# A minibinder against the helical surface of a DUF4351 protein

A tyrosine stands out from a helix of the target, a DUF4351 domain-containing protein from Clostridia, with a methionine one turn along and acidic side chains on either side. This patch is the site for a minibinder of 69 residues. Nothing here is measured in a laboratory: the structures are computed, and each effect is judged from the modelled interface.

Target sequence, possibly one domain of the protein: MIFREVENMLDLEQSAGYRRIFNKGIEKGIEKGIEKGMEKGRRETLRENVLRLLYRKFKKLPAPYVEKIRTLDEYALGMILDNIFEINSLSELEEYL

Starting binder: SVKEELDKLISQMEEIAKKGKLTEEDKKELRELLRQARKILYDNPEAKDFKPKYQKKGIEINKEINKQN

Predicted structure:
């Protein structure tokens, strides 16, 4: 029921603090997108999730970075996702490109 | 230990990667080893202090695999 789902969201906030709940929601969204990706197109789904998160984090992502990210394989994209909370500048992002 | 396991994986990857010209089987084996190392780093919070070193090495090896196309 809708009320039960709202209650569960509030419980998660209280048990993990505001920052952990937000970060957890992003991580689950990425994992779900990867799981929904079929073998074909899994890299494309992962790429779009990486770009979406980076855009939200930096507000603007220069076109050369976007183009480079579009060429990355699944391993490289996964490394960005695994470290998304530690990448806080474009120069740090470059370490993964 | 986690660090010892990662050191073994990196050593295996470096031995394969230094052959110069990699076969498709070599690339497949390297990708599998990279996947294992990434999973170990992700699954083990105690790796936090040495994680960046191993991730940098993994990224470098992955780039080497992709240069051999």

From the binder's helix 2, Leu34 and Arg38 rest on the target's Tyr75, and Arg38 and Tyr42 reach its Asp82. From helix 3, Gln55 and Ile59 cover the target's Met79, while Asn62, Lys63 and Asn66 hydrogen bond to its loops. Each variant is built on and compared with the baseline, the best design so far. Changes are always to the binder.

## The face around Met79 and Asp82

The first variant has asparagine in place of Tyr42, tyrosine in place of Ile59 and methionine in place of Lys63. Predicted binding is greatly reduced, and no reliable complex emerges. In the baseline, Tyr42 lies against the target's Asp82, Ile59 fits against Met79 and Tyr96, and Lys63 hydrogen bonds to the backbone of Leu97. A ring at 59 may crowd its neighbours, and methionine cannot donate that bond, but the effects are inseparable.

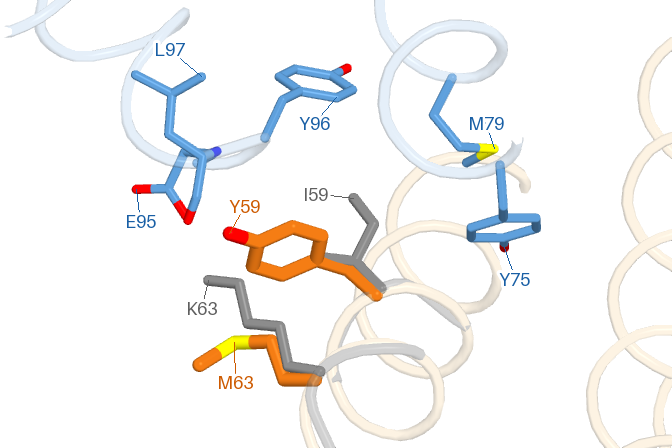
Tyrosine in place of Ile59 and methionine in place of Lys63, laid onto the baseline pose near the target's Met79, Tyr96 and Leu97, with old side chains gray, new ones orange and target residues blue. These views use one predicted model apiece and draw its polar contacts as dashes; the description keeps to bonds found in a majority of the models.

With leucine in place of Tyr42 alone, predicted binding is essentially unchanged. Leucine only grazes the target's Asp82, so the tyrosine's packing there seems to contribute little. The baseline stays.

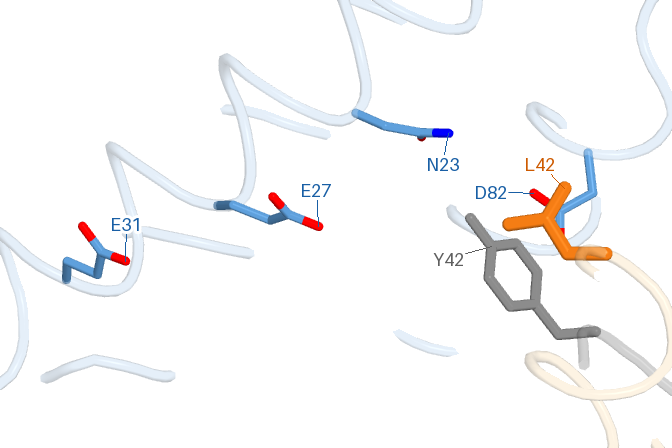
Leucine in place of Tyr42, with the target's Glu27, Glu31 and Asp82.

Valine in place of Arg38, with leucine in place of both Lys51 and Ile59, is predicted to impair binding severely. The variant has no dependable pose. Arg38 normally stretches over the target's Tyr75, Gly78 and Met79 to form a salt bridge with Asp82, and valine lacks both the reach and the charge. Lys51 only brushes the target's Asn83, but the altered branching at 59 could also matter.

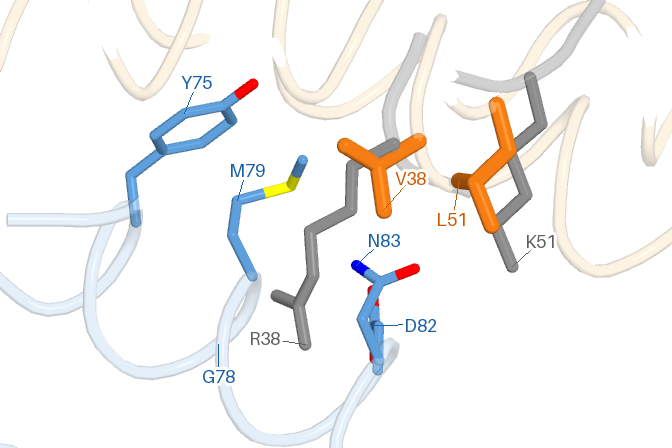
Valine in place of Arg38 and leucine in place of Lys51, laid onto the baseline pose by the target's Tyr75, Met79, Asp82 and Asn83.

Glutamate in place of Arg38, leucine in place of Asn62 and histidine in place of Asn66 make a far poorer predicted binder. Its placement is uncertain. Glutamate would bring negative charge toward the target's Asp82, and both asparagines that hydrogen bond to Asp73 are gone. Either could be costly.

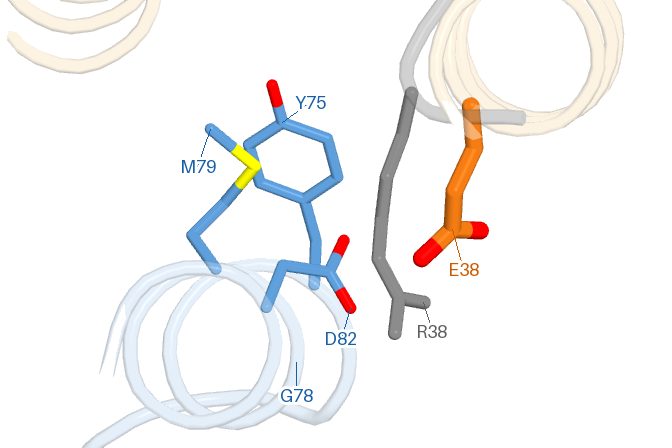
Glutamate in place of Arg38, laid onto the baseline pose over the target's Tyr75, Gly78, Met79 and Asp82.

The next variant carries glutamate in place of Arg35 and lysine in place of both Arg38 and Tyr42. Predicted binding stays about level, and the baseline is retained. Lys38 still lies on the target's Tyr75 and Met79, while the salt bridge to Asp82 passes to Lys42. Glu35 skims Tyr75, where Arg35 had no steady partner. Packing and charge pairing can apparently be shared between two residues.

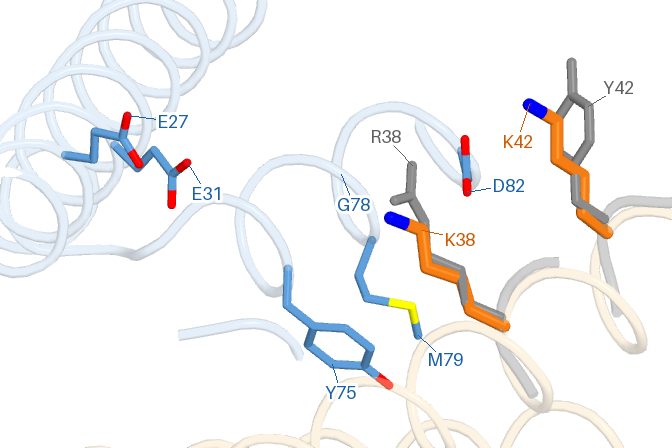
Lysine in place of Arg38 and Tyr42, with the target's Tyr75, Met79 and Asp82.

## Helix 3 and the surroundings of Tyr75

Histidine in place of Asp49, alanine in place of Gln55 and threonine in place of Lys56 reduce predicted binding sharply. No convincing pose remains. Of the original residues, only Gln55 steadily engages the target, covering Met79 and hydrogen bonding to Asn83. Alanine's short, nonpolar side chain is therefore a plausible cause, although the loop change at 49 or the threonine could disturb the binder itself.

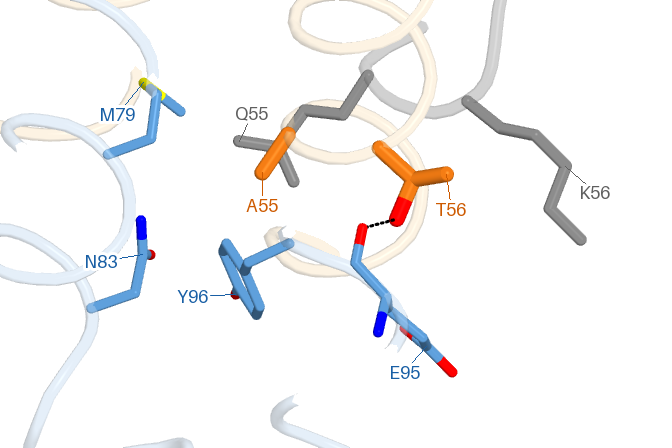
Alanine in place of Gln55 and threonine in place of Lys56, near the target's Met79, Asn83 and Tyr96.

A variant with tyrosine in place of Gly58, methionine in place of Asn62 and isoleucine in place of Lys63 is a poorer predicted binder. It cannot be placed with confidence. Gly58 just touches the target's Tyr75, where there may be little room for another ring. Neither of the other new side chains can donate the hydrogen bonds formerly made to the target's Asp73 and Leu97 backbone.

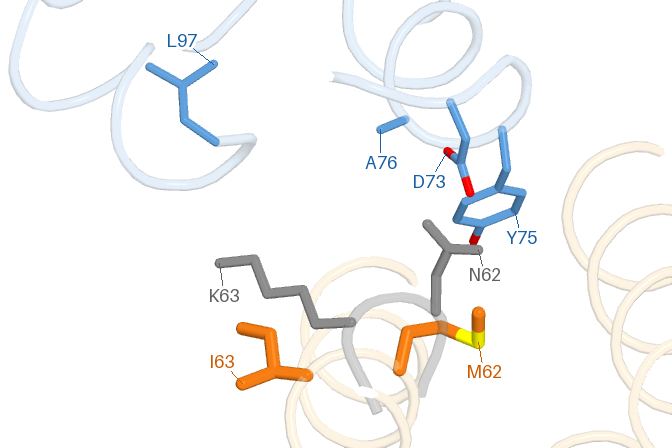
Methionine in place of Asn62 and isoleucine in place of Lys63, laid onto the baseline pose by the target's Asp73, Tyr75 and Leu97.

With methionine in place of Leu34, arginine in place of Lys51 and histidine in place of Lys63, predicted binding is much reduced. The complex is again unresolved. Leu34 packs against the target's Tyr75, and a more flexible methionine may fit less firmly. Histidine may fall short of the Leu97 backbone, but these fairly mild changes do not clearly explain so large a loss.

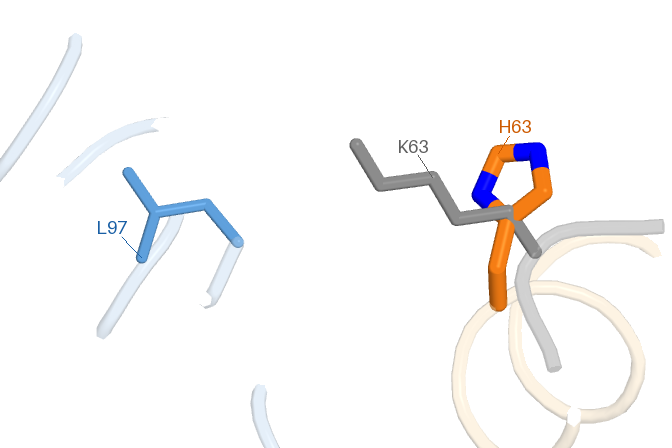
Histidine in place of Lys63, beside the target's Leu97.

Tyrosine in place of Arg38, as a single change, is predicted to impair binding. The binder adopts a different pose, in which the ring meets the target's Met79 without the old contacts to Tyr75, Gly78 and Asp82. Since lysine was tolerated here alongside Lys42, the position seems to suit a long, flexible, positive side chain.

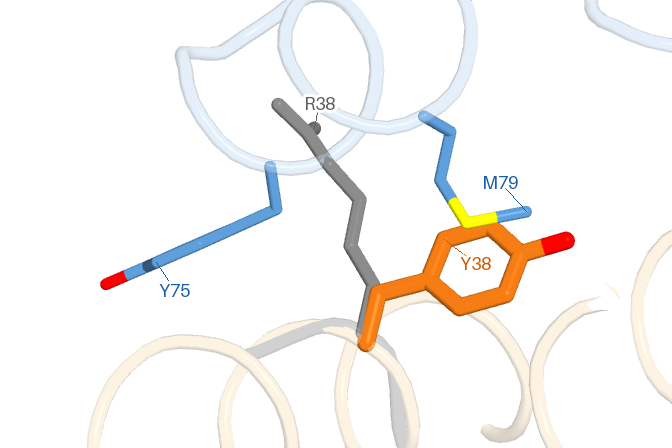
Tyrosine in place of Arg38, with the old binder laid onto the new pose by the target's Tyr75 and Met79.

## The polar edge around Asn83

Glutamate in place of Arg35, tyrosine in place of Lys53 and lysine in place of Gln55 improve predicted binding, and all three enter the baseline. Lys55 keeps the packing on the target's Met79, lies against and hydrogen bonds to Tyr96, and forms a salt bridge with Glu95. The binder's Tyr42 now meets Met79 and takes over the hydrogen bond to Asn83. Glu35 has only a glancing contact with the target's Tyr75, and Tyr53 has no steady one. The contacts point to Lys55, although it is not tested alone.

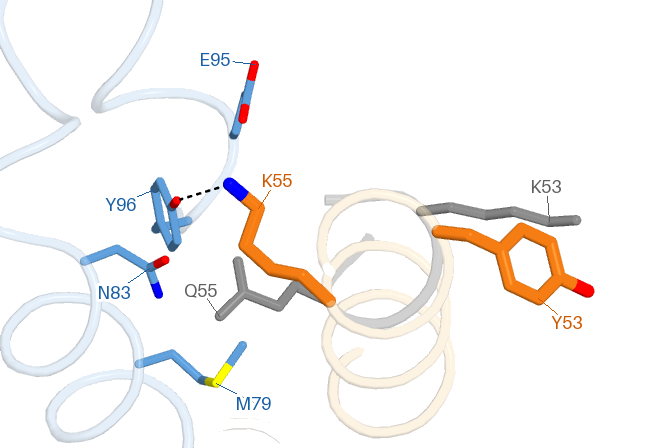
Lysine in place of Gln55 and tyrosine in place of Lys53, with the target's Met79, Asn83, Glu95 and Tyr96.

Lysine in place of Tyr42 then gives a better predicted binder and is carried forward. It gives up the ring's contacts with the target's Met79 and Asn83 but forms a salt bridge with Asp82. The binder's Lys55 now hydrogen bonds to Asn83 and pairs with Glu86. The gain may reflect both the added charge on this acidic edge and the resettling of Lys55.

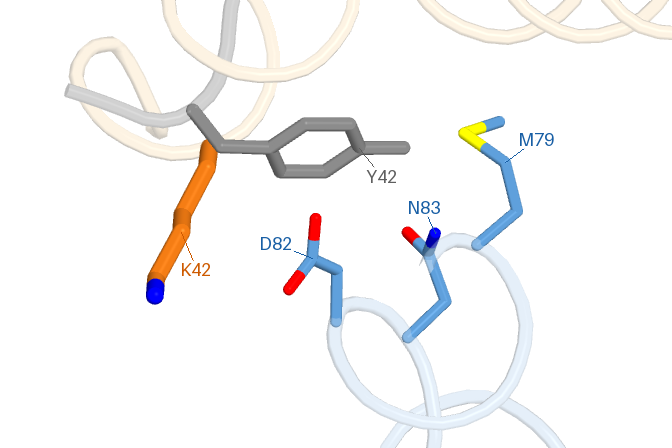
Lysine in place of Tyr42, with the target's Met79, Asp82 and Asn83.

Isoleucine in place of Leu34, aspartate in place of Glu35 and tyrosine in place of Lys55 are predicted to impair binding heavily. No trustworthy pose is found. Tyrosine cannot reproduce the lysine's salt bridge to the target's Glu86 and may fit badly among Met79, Asn83 and Tyr96. Isoleucine and aspartate also favor helices less than the residues they replace, which could unsettle the binder beside the target's Tyr75.

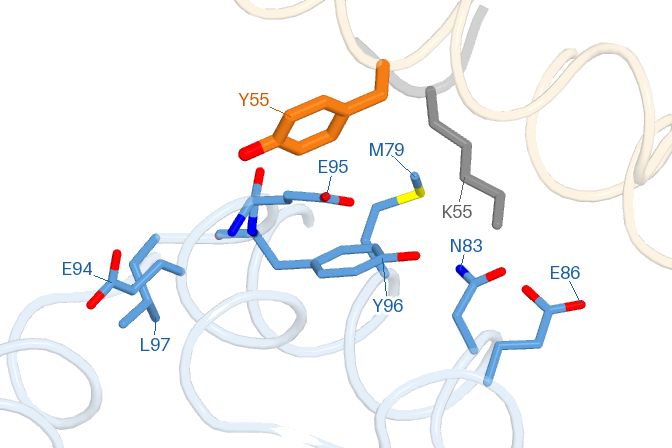
Tyrosine in place of Lys55, laid onto the baseline pose among the target's Met79, Asn83, Glu86 and Tyr96.

## The two helices flanking Tyr75 and Met79

With arginine in place of Leu34 and glutamine in place of both Asn62 and Asn66, predicted binding is greatly reduced. The pose shifts. Arg34 reaches the target's Asp82, while Arg38 loses Tyr75 and Gly78. Gln62 hydrogen bonds to the backbone of the target's Tyr96, but neither glutamine keeps a bond to Asp73. Like charges also meet: the binder's Glu24 nears the target's Glu39, and its Arg31 nears the target's Arg42. The new contacts appear to be a poor exchange for the original alignment.

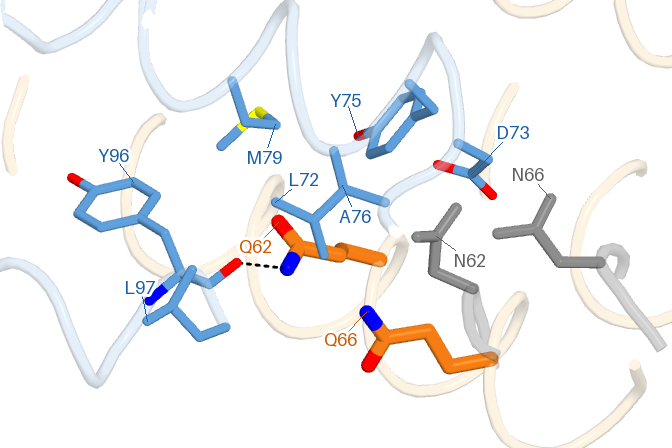
Glutamine in place of Asn62 and Asn66, with the target's Asp73, Tyr75, Ala76 and Tyr96.

Leucine in place of both Glu35 and Arg38, with lysine in place of Asn66, yields a much poorer predicted binder. Its position on the target is unclear. Leucine at 38 can supply neither arginine's salt bridge to the target's Asp82 nor its hydrogen bond to the Gly78 backbone. Asn66's bond to Asp73 is also at stake, so little can be concluded about position 35, which previously only skimmed Tyr75.

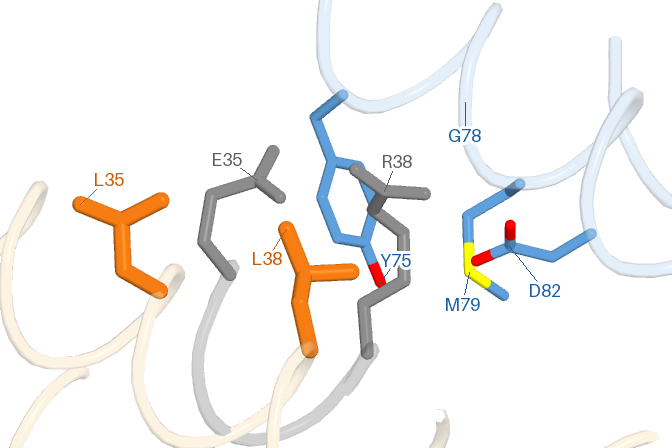
Leucine in place of Arg38 and Glu35, laid onto the baseline pose over the target's Tyr75, Met79 and Asp82.

Predicted binding is also strongly reduced by asparagine in place of Arg38, phenylalanine in place of Lys42 and arginine in place of Lys63. Asn38 makes only faint contact with the target's Tyr75, Met79 and Asp82, and Phe42 sits against Asp82 without a charge to pair with it. Arg63 preserves the bond to the Leu97 backbone, so the loss probably arises in helix 2.

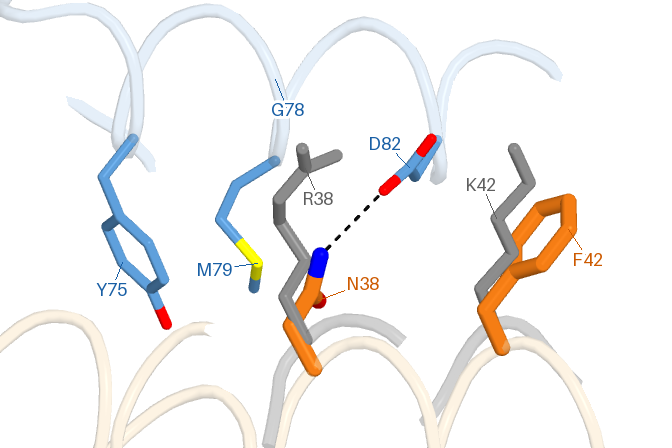
Asparagine in place of Arg38 and phenylalanine in place of Lys42, with the target's Tyr75, Met79 and Asp82.

Arginine in place of Glu35, phenylalanine in place of Tyr53 and glutamine in place of Lys55 are predicted to impair binding. Gln55 retains the target's Met79 and Asn83 but loses Glu86 and Tyr96, and neither Arg35 nor Phe53 has a steady partner. The binder's Arg38 slips off Tyr75, and Lys42 loses its salt bridge. This return to the starting residues at 35 and 55 supports a role for Lys55 without isolating it.

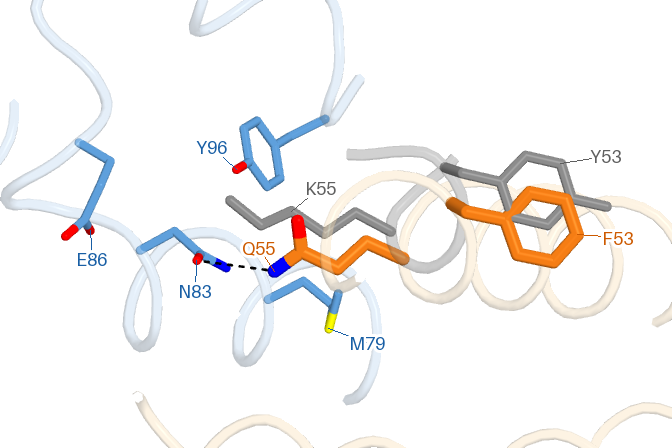
Glutamine in place of Lys55 and phenylalanine in place of Tyr53, with the target's Met79, Asn83, Glu86 and Tyr96.

Leucine in place of both Ala17 and Glu35, with valine in place of Ile65, is predicted to improve binding, and the changes are kept. Leu35 packs on the target's Glu74 and Tyr75, where glutamate barely reached the ring. The gain comes even though Lys42 loses its salt bridge and Arg38 its bond to the Gly78 backbone and its packing on Asp82. Nonpolar cover for Tyr75 is a likely reason, although Leu17 and Val65, which make no steady target contact, could act through the fold. The earlier variant with Leu35 also lacked Arg38 and Asn66, which may have masked any benefit.

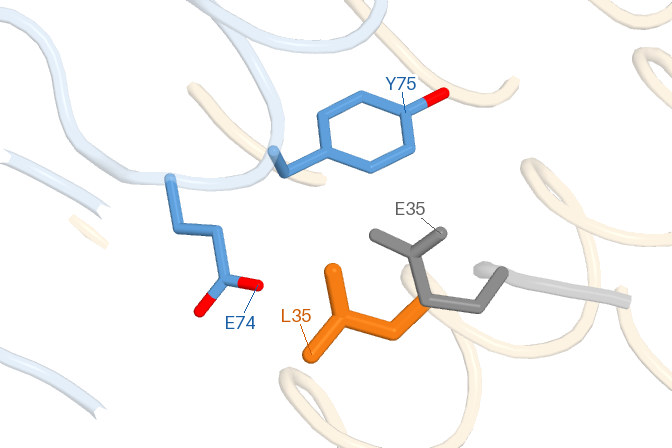
Leucine in place of Glu35, with the target's Glu74 and Tyr75.

## What the site asks of a binder

This last variant is the best overall and a far better predicted binder than the start, with a confidently modelled interface. It carries Leu17, Leu35, Lys42, Tyr53, Lys55 and Val65.

Final binder: SVKEELDKLISQMEEILKKGKLTEEDKKELRELLLQARKILKDNPEAKDFKPYYKKKGIEINKEVNKQN

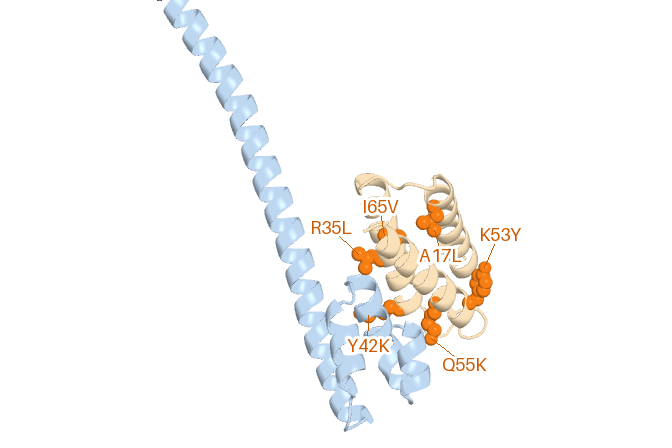
The final complex, with the target pale blue, the binder pale orange and side chains that differ from the start as orange spheres.

The predictions favor a nonpolar centre bordered by positive charges and hydrogen bond donors. On the binder, leucines at 34 and 35 cover the target's Tyr75, and Ile59 rests on its Tyr96. Positions 38 and 55 are best served by long, basic side chains: Arg38 crosses the target's Met79 to reach Asp82, and Lys55 joins Met79, Asn83, Glu86 and Tyr96. Lysine is also favored at 42, beside Asp82, although its salt bridge is not constant. Asparagines at 62 and 66 bond to the target's Asp73, and Lys63 to its Leu97 backbone, though these three are only ever changed in combination.

The predictions argue against short, acidic or aromatic side chains at 38, against leaving Asp82 without a positive partner, and against stripping the donors from helix 3. Extra contacts are no advantage in these models when they displace the binder or bring like charges together.